# Designing a nanobody against a MaoC family dehydratase domain

The target is a MaoC family dehydratase N-terminal domain-containing protein from Burkholderiales: MIDRKHIGYAPPATVWTLEKGRIAFFAKVIGLTDPIHTDEAAAKAAGYRGVVAPPTFIFGAESDAGVSMKMIQDFGIDLGKVLHGEQRFEFHAPACAGDTLRIETRVTDIYEKKGGLLEFVVREAKVTNQLGEHVADMRGVIVVRHG

The starting nanobody is: EVQLQASGGGLVQAGGSLRLSCAASGRTFSKYGMAWFRQAPGKEREFVTAISSSGEIVSYTDSVKGRFTISRDNAKNTVYLEMNSLKPEDTAVYYCATNEGEYPVYRRKPSEYDYWGQGTQVTVSS

Backbone model:
């Protein structure tokens, strides 16, 4: 059983700079059709600073920081029991190539269902950029299945 | 070819609630996102909210945050707009739109959208 004392757990913020080539490649691989994700001229004509990162690109970088693994280890969670639950994102400003994002993540809730067979860890993240703009809010649920 | 039909408008008192629907034609609905725009008398069409094709990613204009909720039901080819705590300033014709992209959440200009539904009138009395 995950200790509720971990509500409020907040690892160091993740900071990284978005690269044009990686954004465009990712967008092509997942088959995005909107040219703002792959064509710099199209993105600039639409008023953006550069190619626009798809929201899923931003989430992938947060996972690569190893922050989720440290949390799983510190909470004593068996990685073999971890499932992904619901994810929701709210965007307020675009994230474009050349931007430096700061991602602050915090555990906001821990609860159980089905008599403790399912435990839930709720994570919320706030994304800001180099201009101090609020880019996005992310909420994700990690599910731990026992049994 | 995408055909959209917005419905659910009406007259409601300030503080009240209303649910709009946007039904889409065809079998490609699950592949694209959708946006809601509104146009008050004498004003230009303005962005209200958008939802990604998966339903996981949303965006709202500042004046509706916390009061409006966008959602979608891909089995029914429908996007919904739940409007709560309505204000007289929300009075407008509401339109749904798509450009067939997966992530319309950043596309806030009417000129960026290729397919539009017929509008549905929302009137909020004081």
């Amino acid at each position: 059983m995950i200790d509720r004392k971990h509500i409020g757990y907040a690892p160091p913020a993740t900071v990284w700079t978005l690269e044009k080539g990686r954004i465009a490649f990712f967008a092509k691989v997942i088959g995005l059709t909107d040219p703002i994700h792959t064509d710099e001229a199209a993105a600039k004509a639409a008023g953006y600073r550069g190619v626009v990162a798809p929201p899923t690109f931003i989430f992938g970088a947060e996972s690569d920081a190893g922050v989720s693994m440290k949390m799983i280890q510190d909470f004593g969670i068996d990685l073999g029991k971890v499932l992904h639950g619901e994810q929701r994102f709210e965007f307020h400003a675009p994230a474009c190539a050349g931007d430096t994002l700061r991602i602050e993540t915090r555990v906001t809730d821990i609860y159980e269902k089905k008599g403790g067979l399912l435990e839930f860890v709720v994570r919320e993240a706030k994304v800001t950029n180099q201009l101090g703009e609020h880019v996005a809010d992310m909420r994700g649920v990690i599910v731990v299945r026992h049994g | 070819e995408v055909q959209l039909q917005a419905s659910g408008g009406g007259l409601v008192q300030a503080g009240g609630s209303l649910r709009l629907s946007c039904a889409a034609s065809g079998r490609t609905f699950s592949k694209y996102g959708m946006a809601w725009f509104r146009q008050a008398p004498g004003k230009e069409r303005e962005f209200v909210t958008a939802i990604s094709s998966s339903g996981e990613i949303v965006s709202y204009t500042d004046s509706v945050k916390g009061r409006f909720t966008i959602s979608r039901d891909n089995a029914k080819n429908t996007v919904y707009l739940e409007m709560n705590s309505l204000k007289p300033e929300d009075t407008a014709v509401y339109y749904c739109a798509t450009n067939e992209g997966e992530y319309p959440v950043y596309r806030r200009k009417p000129s960026e959208y290729d397919y539009w539904g017929q509008g549905t009138q929302v009137t909020v009395s004081s």

The site combines a target strand, Q87 to F91, with helical residues I36, H37 and P55 and loop residues including L32, D34, Y48, V52 and H92. The binder's CDR2 pairs with the strand, while CDR3 covers the neighboring helices and loops. Numbering is sequential along each chain, not an antibody scheme.

Every structure and binding outcome here is computed, not measured. Each round makes one replacement in the binder and compares it with the incumbent, the best design so far.

## Round 1: V58→A

V58, in CDR2, rests against target R88 and E90 and forms backbone hydrogen bonds with F89 and F91. With alanine, predicted affinity falls. No reliable pose emerges, but valine's branched side chain probably helps hold the strand pairing in shape.

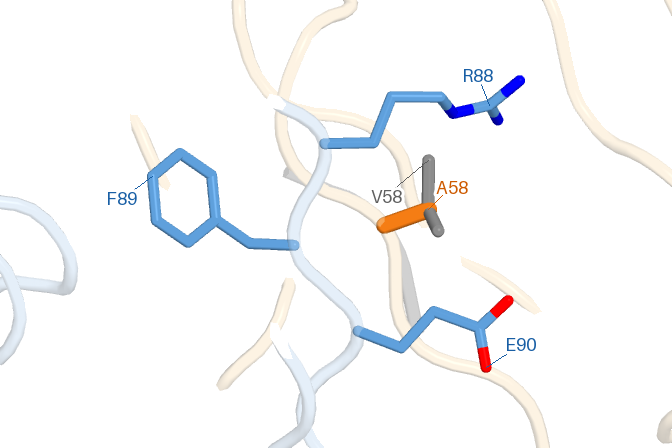
V58→A beside target R88, F89 and E90, with the old side chain gray, the new one orange and target residues blue. Here and below, any dashes link polar atoms that lie close in one sampled model; the text goes by what most predictions agree on, which may be fewer bonds.

## Round 2: Y103→M

Y103, in CDR3, lies against target L32 and P55. Methionine leaves predicted affinity about level, and the incumbent stays. It keeps L32 but loses P55, while nearby contacts reshuffle. A long, flexible nonpolar chain seems a fair substitute for the ring.

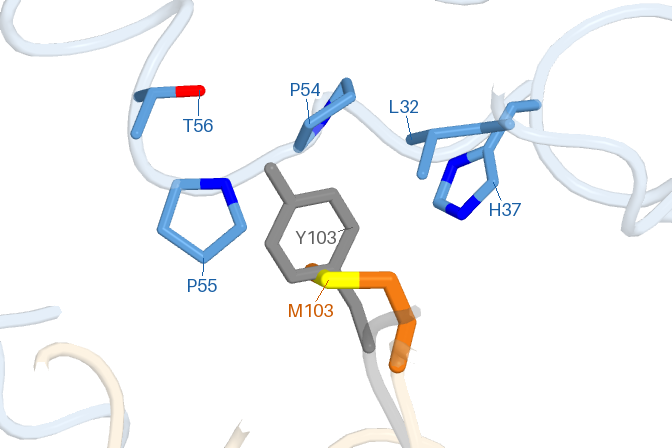
Y103→M near target L32, P54 and P55.

## Round 3: G101→A

G101, in CDR3, has no steady contact with the target. The calculation favors alanine, which is carried forward. The new methyl meets target D34, and binder Y106 gains contact with H37. Alanine may both fill a small gap and stiffen the loop.

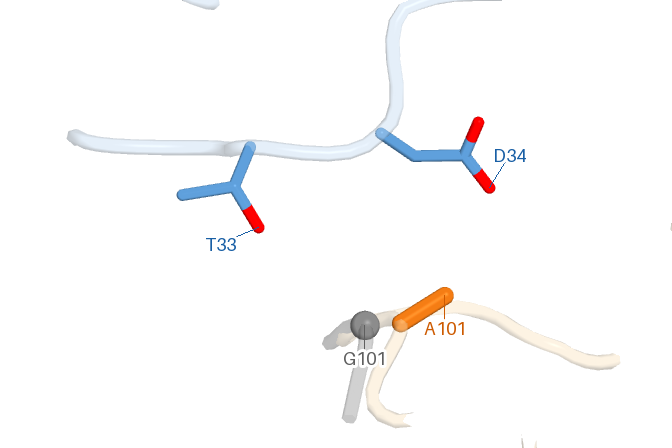
G101→A beside target T33 and D34.

## Round 4: E56→F

E56, in CDR2, makes a backbone hydrogen bond with target F89. Predicted affinity falls sharply with phenylalanine. The complex cannot be modelled with confidence, and since phenylalanine could make the same backbone bond, the contacts leave the loss unexplained.

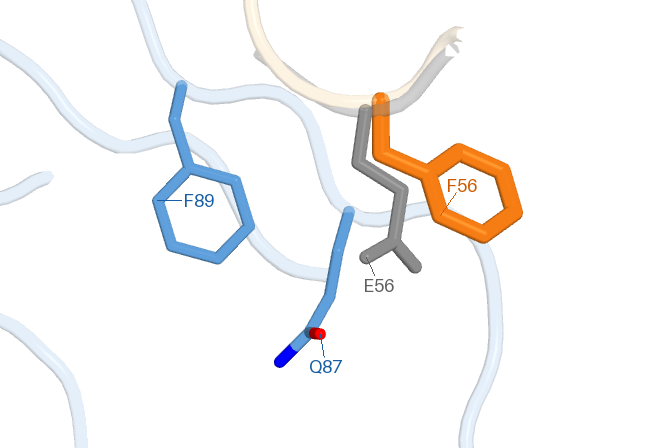
E56→F near target Q87 and F89.

## Round 5: V58→P

In the incumbent, V58 touches target E90 and pairs through its backbone with F89 and F91. Proline is strongly disfavored by the calculation. There is no trustworthy pose, but proline lacks an amide hydrogen and restricts the backbone, so it likely breaks the pairing.

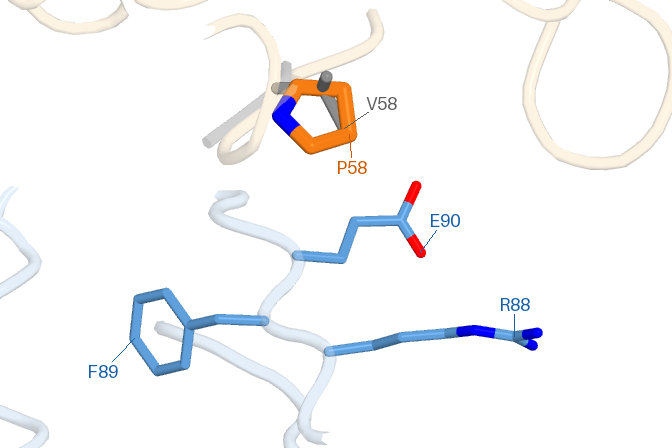
V58→P beside target R88, F89 and E90.

## Round 6: Y103→D

The Y103 ring now touches target L32, P54 and P55. Aspartate lowers predicted affinity. It holds no steady contact, and binder E102 and Y106 lose L32 and H37, respectively. A short, charged group is probably a poor cover for this nonpolar patch.

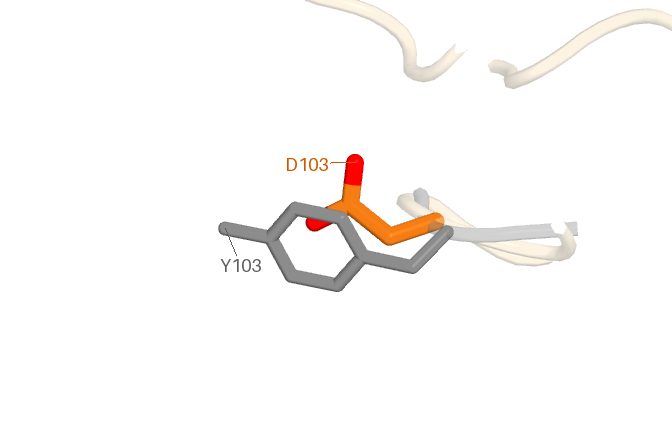
Y103→D, with the old binder laid onto the new pose and no target residue near enough to draw.

## Round 7: I57→V

I57, in CDR2, nestles among target P55, F89 and F91. Predicted affinity rises with valine, which joins A101 in the incumbent. Valine keeps the same partners, though binder Y106 loses F91. The smaller side chain may fit more comfortably, but the contacts show no clear cause.

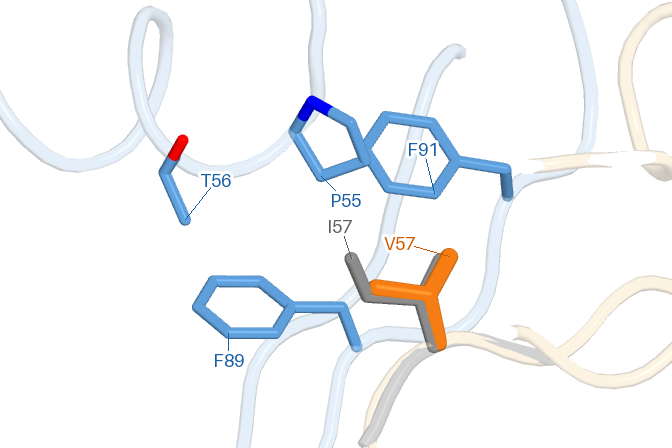
I57→V among target P55, F89 and F91.

## Round 8: Y103→R

Y103 covers target L32 and P55. The calculation goes heavily against arginine and finds no dependable pose. Taken with aspartate, this suggests that the patch accepts neither sign of charge.

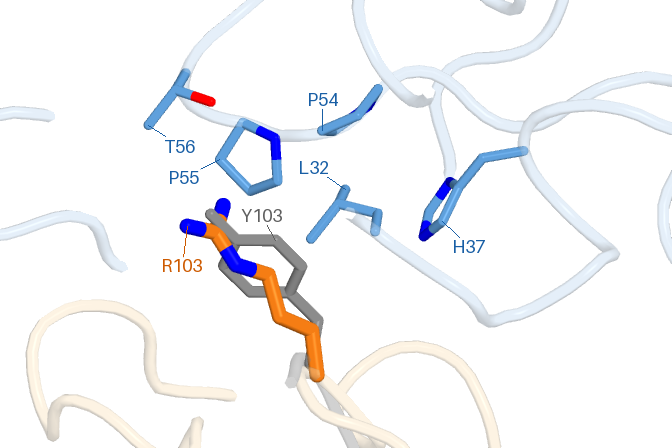
Y103→R near target L32, P54 and P55.

## Round 9: R108→L

R108, in CDR3, only grazes target F91 and H92. Leucine brings a steep fall in predicted affinity and leaves the pose uncertain. Such faint contacts do not explain it; arginine may instead support the conformation of CDR3.

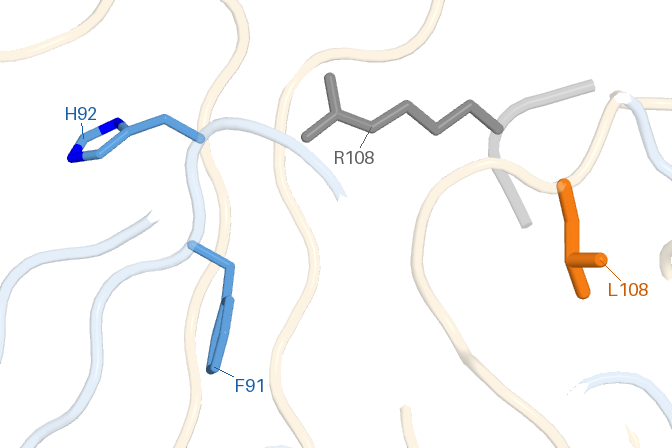
R108→L near target F91 and H92, with the variant laid onto the earlier design's pose.

## Round 10: V57→D

V57 sits in the cluster of target P55, F89 and F91. With aspartate, predicted affinity drops a long way, and no convincing complex forms. Burying a carboxylate among these rings would likely cost its hydration and return little.

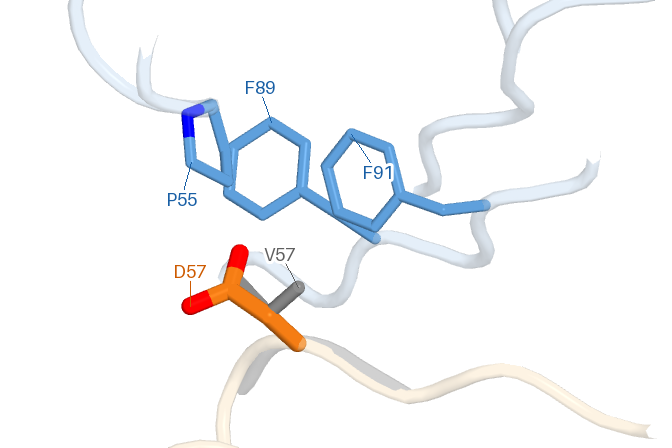
V57→D among target P55, F89 and F91.

## Round 11: Y106→H

Y106, in CDR3, touches target I36, H37, V52 and P55. Its backbone hydrogen-bonds to Y48, and its side chain to the backbone of A53. The calculation is essentially indifferent to histidine, so tyrosine stays. Histidine keeps the Y48 bond and lies against Y48, V52 and F91. Its ring apparently makes up for the lost contacts, including the A53 bond.

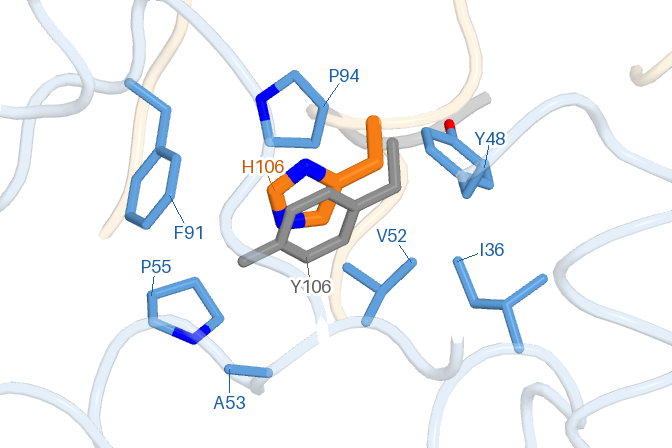
Y106→H among target I36, Y48, V52, A53, P55 and F91.

## Round 12: E56→H

E56 still bonds to target F89 through its backbone. Predicted affinity holds roughly steady with histidine, and the incumbent is retained. The backbone bond survives. Evidently the negative charge is dispensable and a ring can fit, so phenylalanine's trouble may have been its greater hydrophobicity.

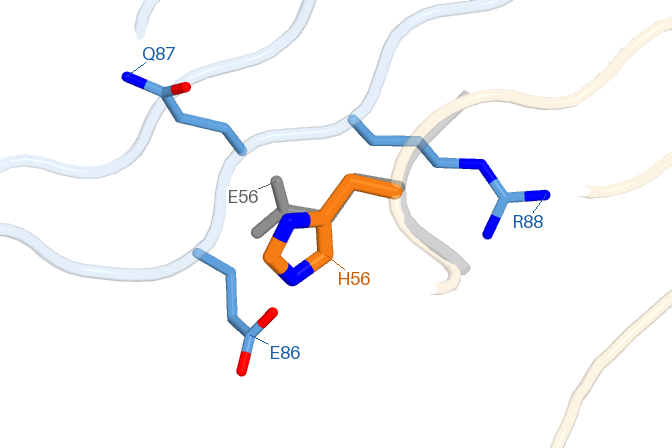
E56→H near target E86, Q87 and R88.

## Round 13: Y106→F

Y106 contacts target I36, H37, V52 and P55, with hydrogen bonds to Y48 and A53. Phenylalanine is favored by the calculation and enters the incumbent. It keeps H37, V52, P55 and the Y48 bond, gains F91, and gives up I36 and the A53 bond. Elsewhere, binder A101 regains a lapsed contact with D34, and S59 loses its bond to the F91 backbone. This largely nonpolar pocket probably rewards a snug ring more than a buried hydroxyl.

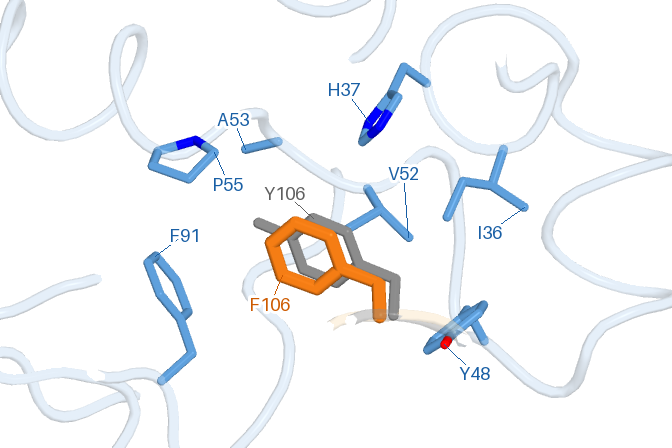
Y106→F among target H37, Y48, V52, A53, P55 and F91.

## Round 14: Y103→I

Y103 continues to lean on target L32 and P55. Predicted affinity falls with isoleucine. Both contacts remain, so their presence alone does not explain the result. Perhaps a branched side chain suits the loop or the surface less well than tyrosine or flexible methionine.

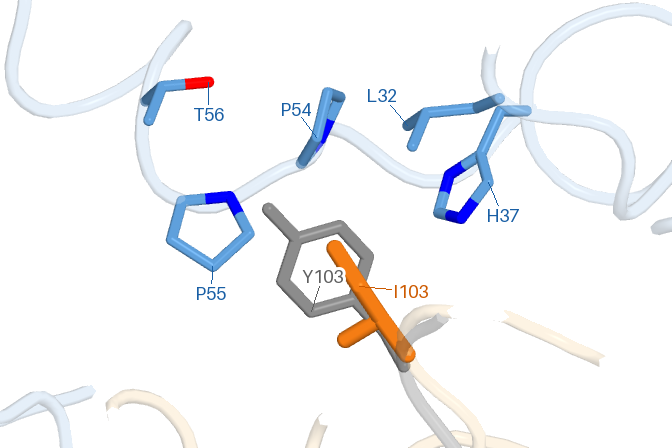
Y103→I near target L32, P54 and P55.

## Round 15: F106→Q

F106 fits against target H37, V52, P55 and F91, its backbone bonded to Y48. Glutamine is disfavored by a wide margin in the calculation. It keeps V52 and the Y48 bond and restores the A53 bond, but loses H37, P55 and F91. That hydrogen bond seems unable to replace an aromatic ring.

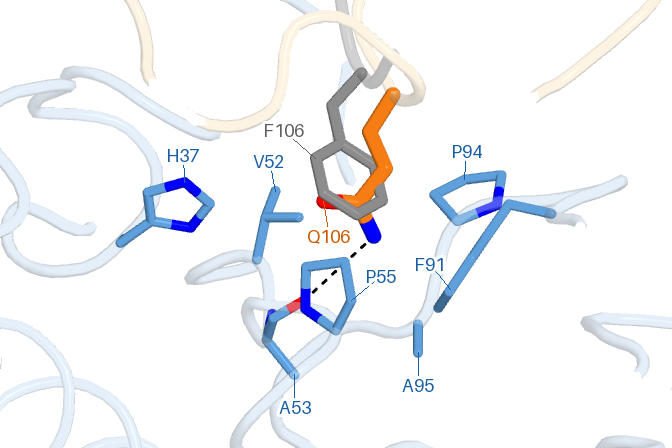
F106→Q among target H37, V52, A53, P55 and F91.

## Round 16: Y103→E

Y103 spans target L32 and P55. Glutamate causes a large fall in predicted affinity. It merely brushes P54 and P55, while binder A101 loses D34 and E102 loses L32. Charge at this nonpolar patch again appears costly, and seems to loosen the adjoining stretch of CDR3.

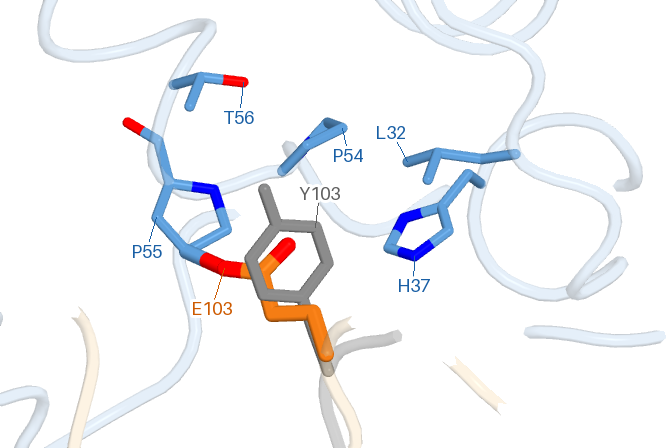
Y103→E near target L32, P54 and P55.

## The final design

The best design carries I57→V, G101→A and Y106→F. The calculation favors it greatly over the start and models its interface with confidence.

Its sequence is: EVQLQASGGGLVQAGGSLRLSCAASGRTFSKYGMAWFRQAPGKEREFVTAISSSGEVVSYTDSVKGRFTISRDNAKNTVYLEMNSLKPEDTAVYYCATNEAEYPVFRRKPSEYDYWGQGTQVTVSS

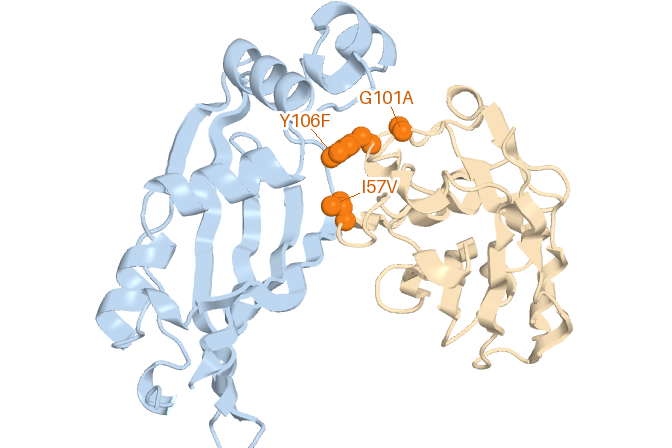
The final complex, with the target pale blue, the binder pale orange and the side chains that differ from the start as orange spheres.

## What this target wants

The predictions favor a CDR2 that pairs with target F89 and F91 through the backbone of binder positions 56 and 58. Valine suits 58, where alanine and proline are disfavored. Position 56 accepts glutamate or histidine, but phenylalanine fares badly. At 57, against target P55, F89 and F91, they favor a compact hydrophobe, valine over isoleucine, and strongly disfavor aspartate.

In CDR3, they favor alanine over glycine at 101, beside target D34. Position 103, over target L32 and P55, does best with tyrosine or methionine; isoleucine and charged residues are best avoided. Position 106 calls for an aromatic ring, preferably phenylalanine, against target H37, V52, P55 and F91, with glutamine a poor substitute. Arginine is strongly preferred to leucine at 108, despite its slight contact.

The modelled interface also includes binder R107 in a salt bridge with target D34, E102 against L32, and framework Y60 and K65 meeting E90 and H92. These positions were never varied, so their preferences remain untested.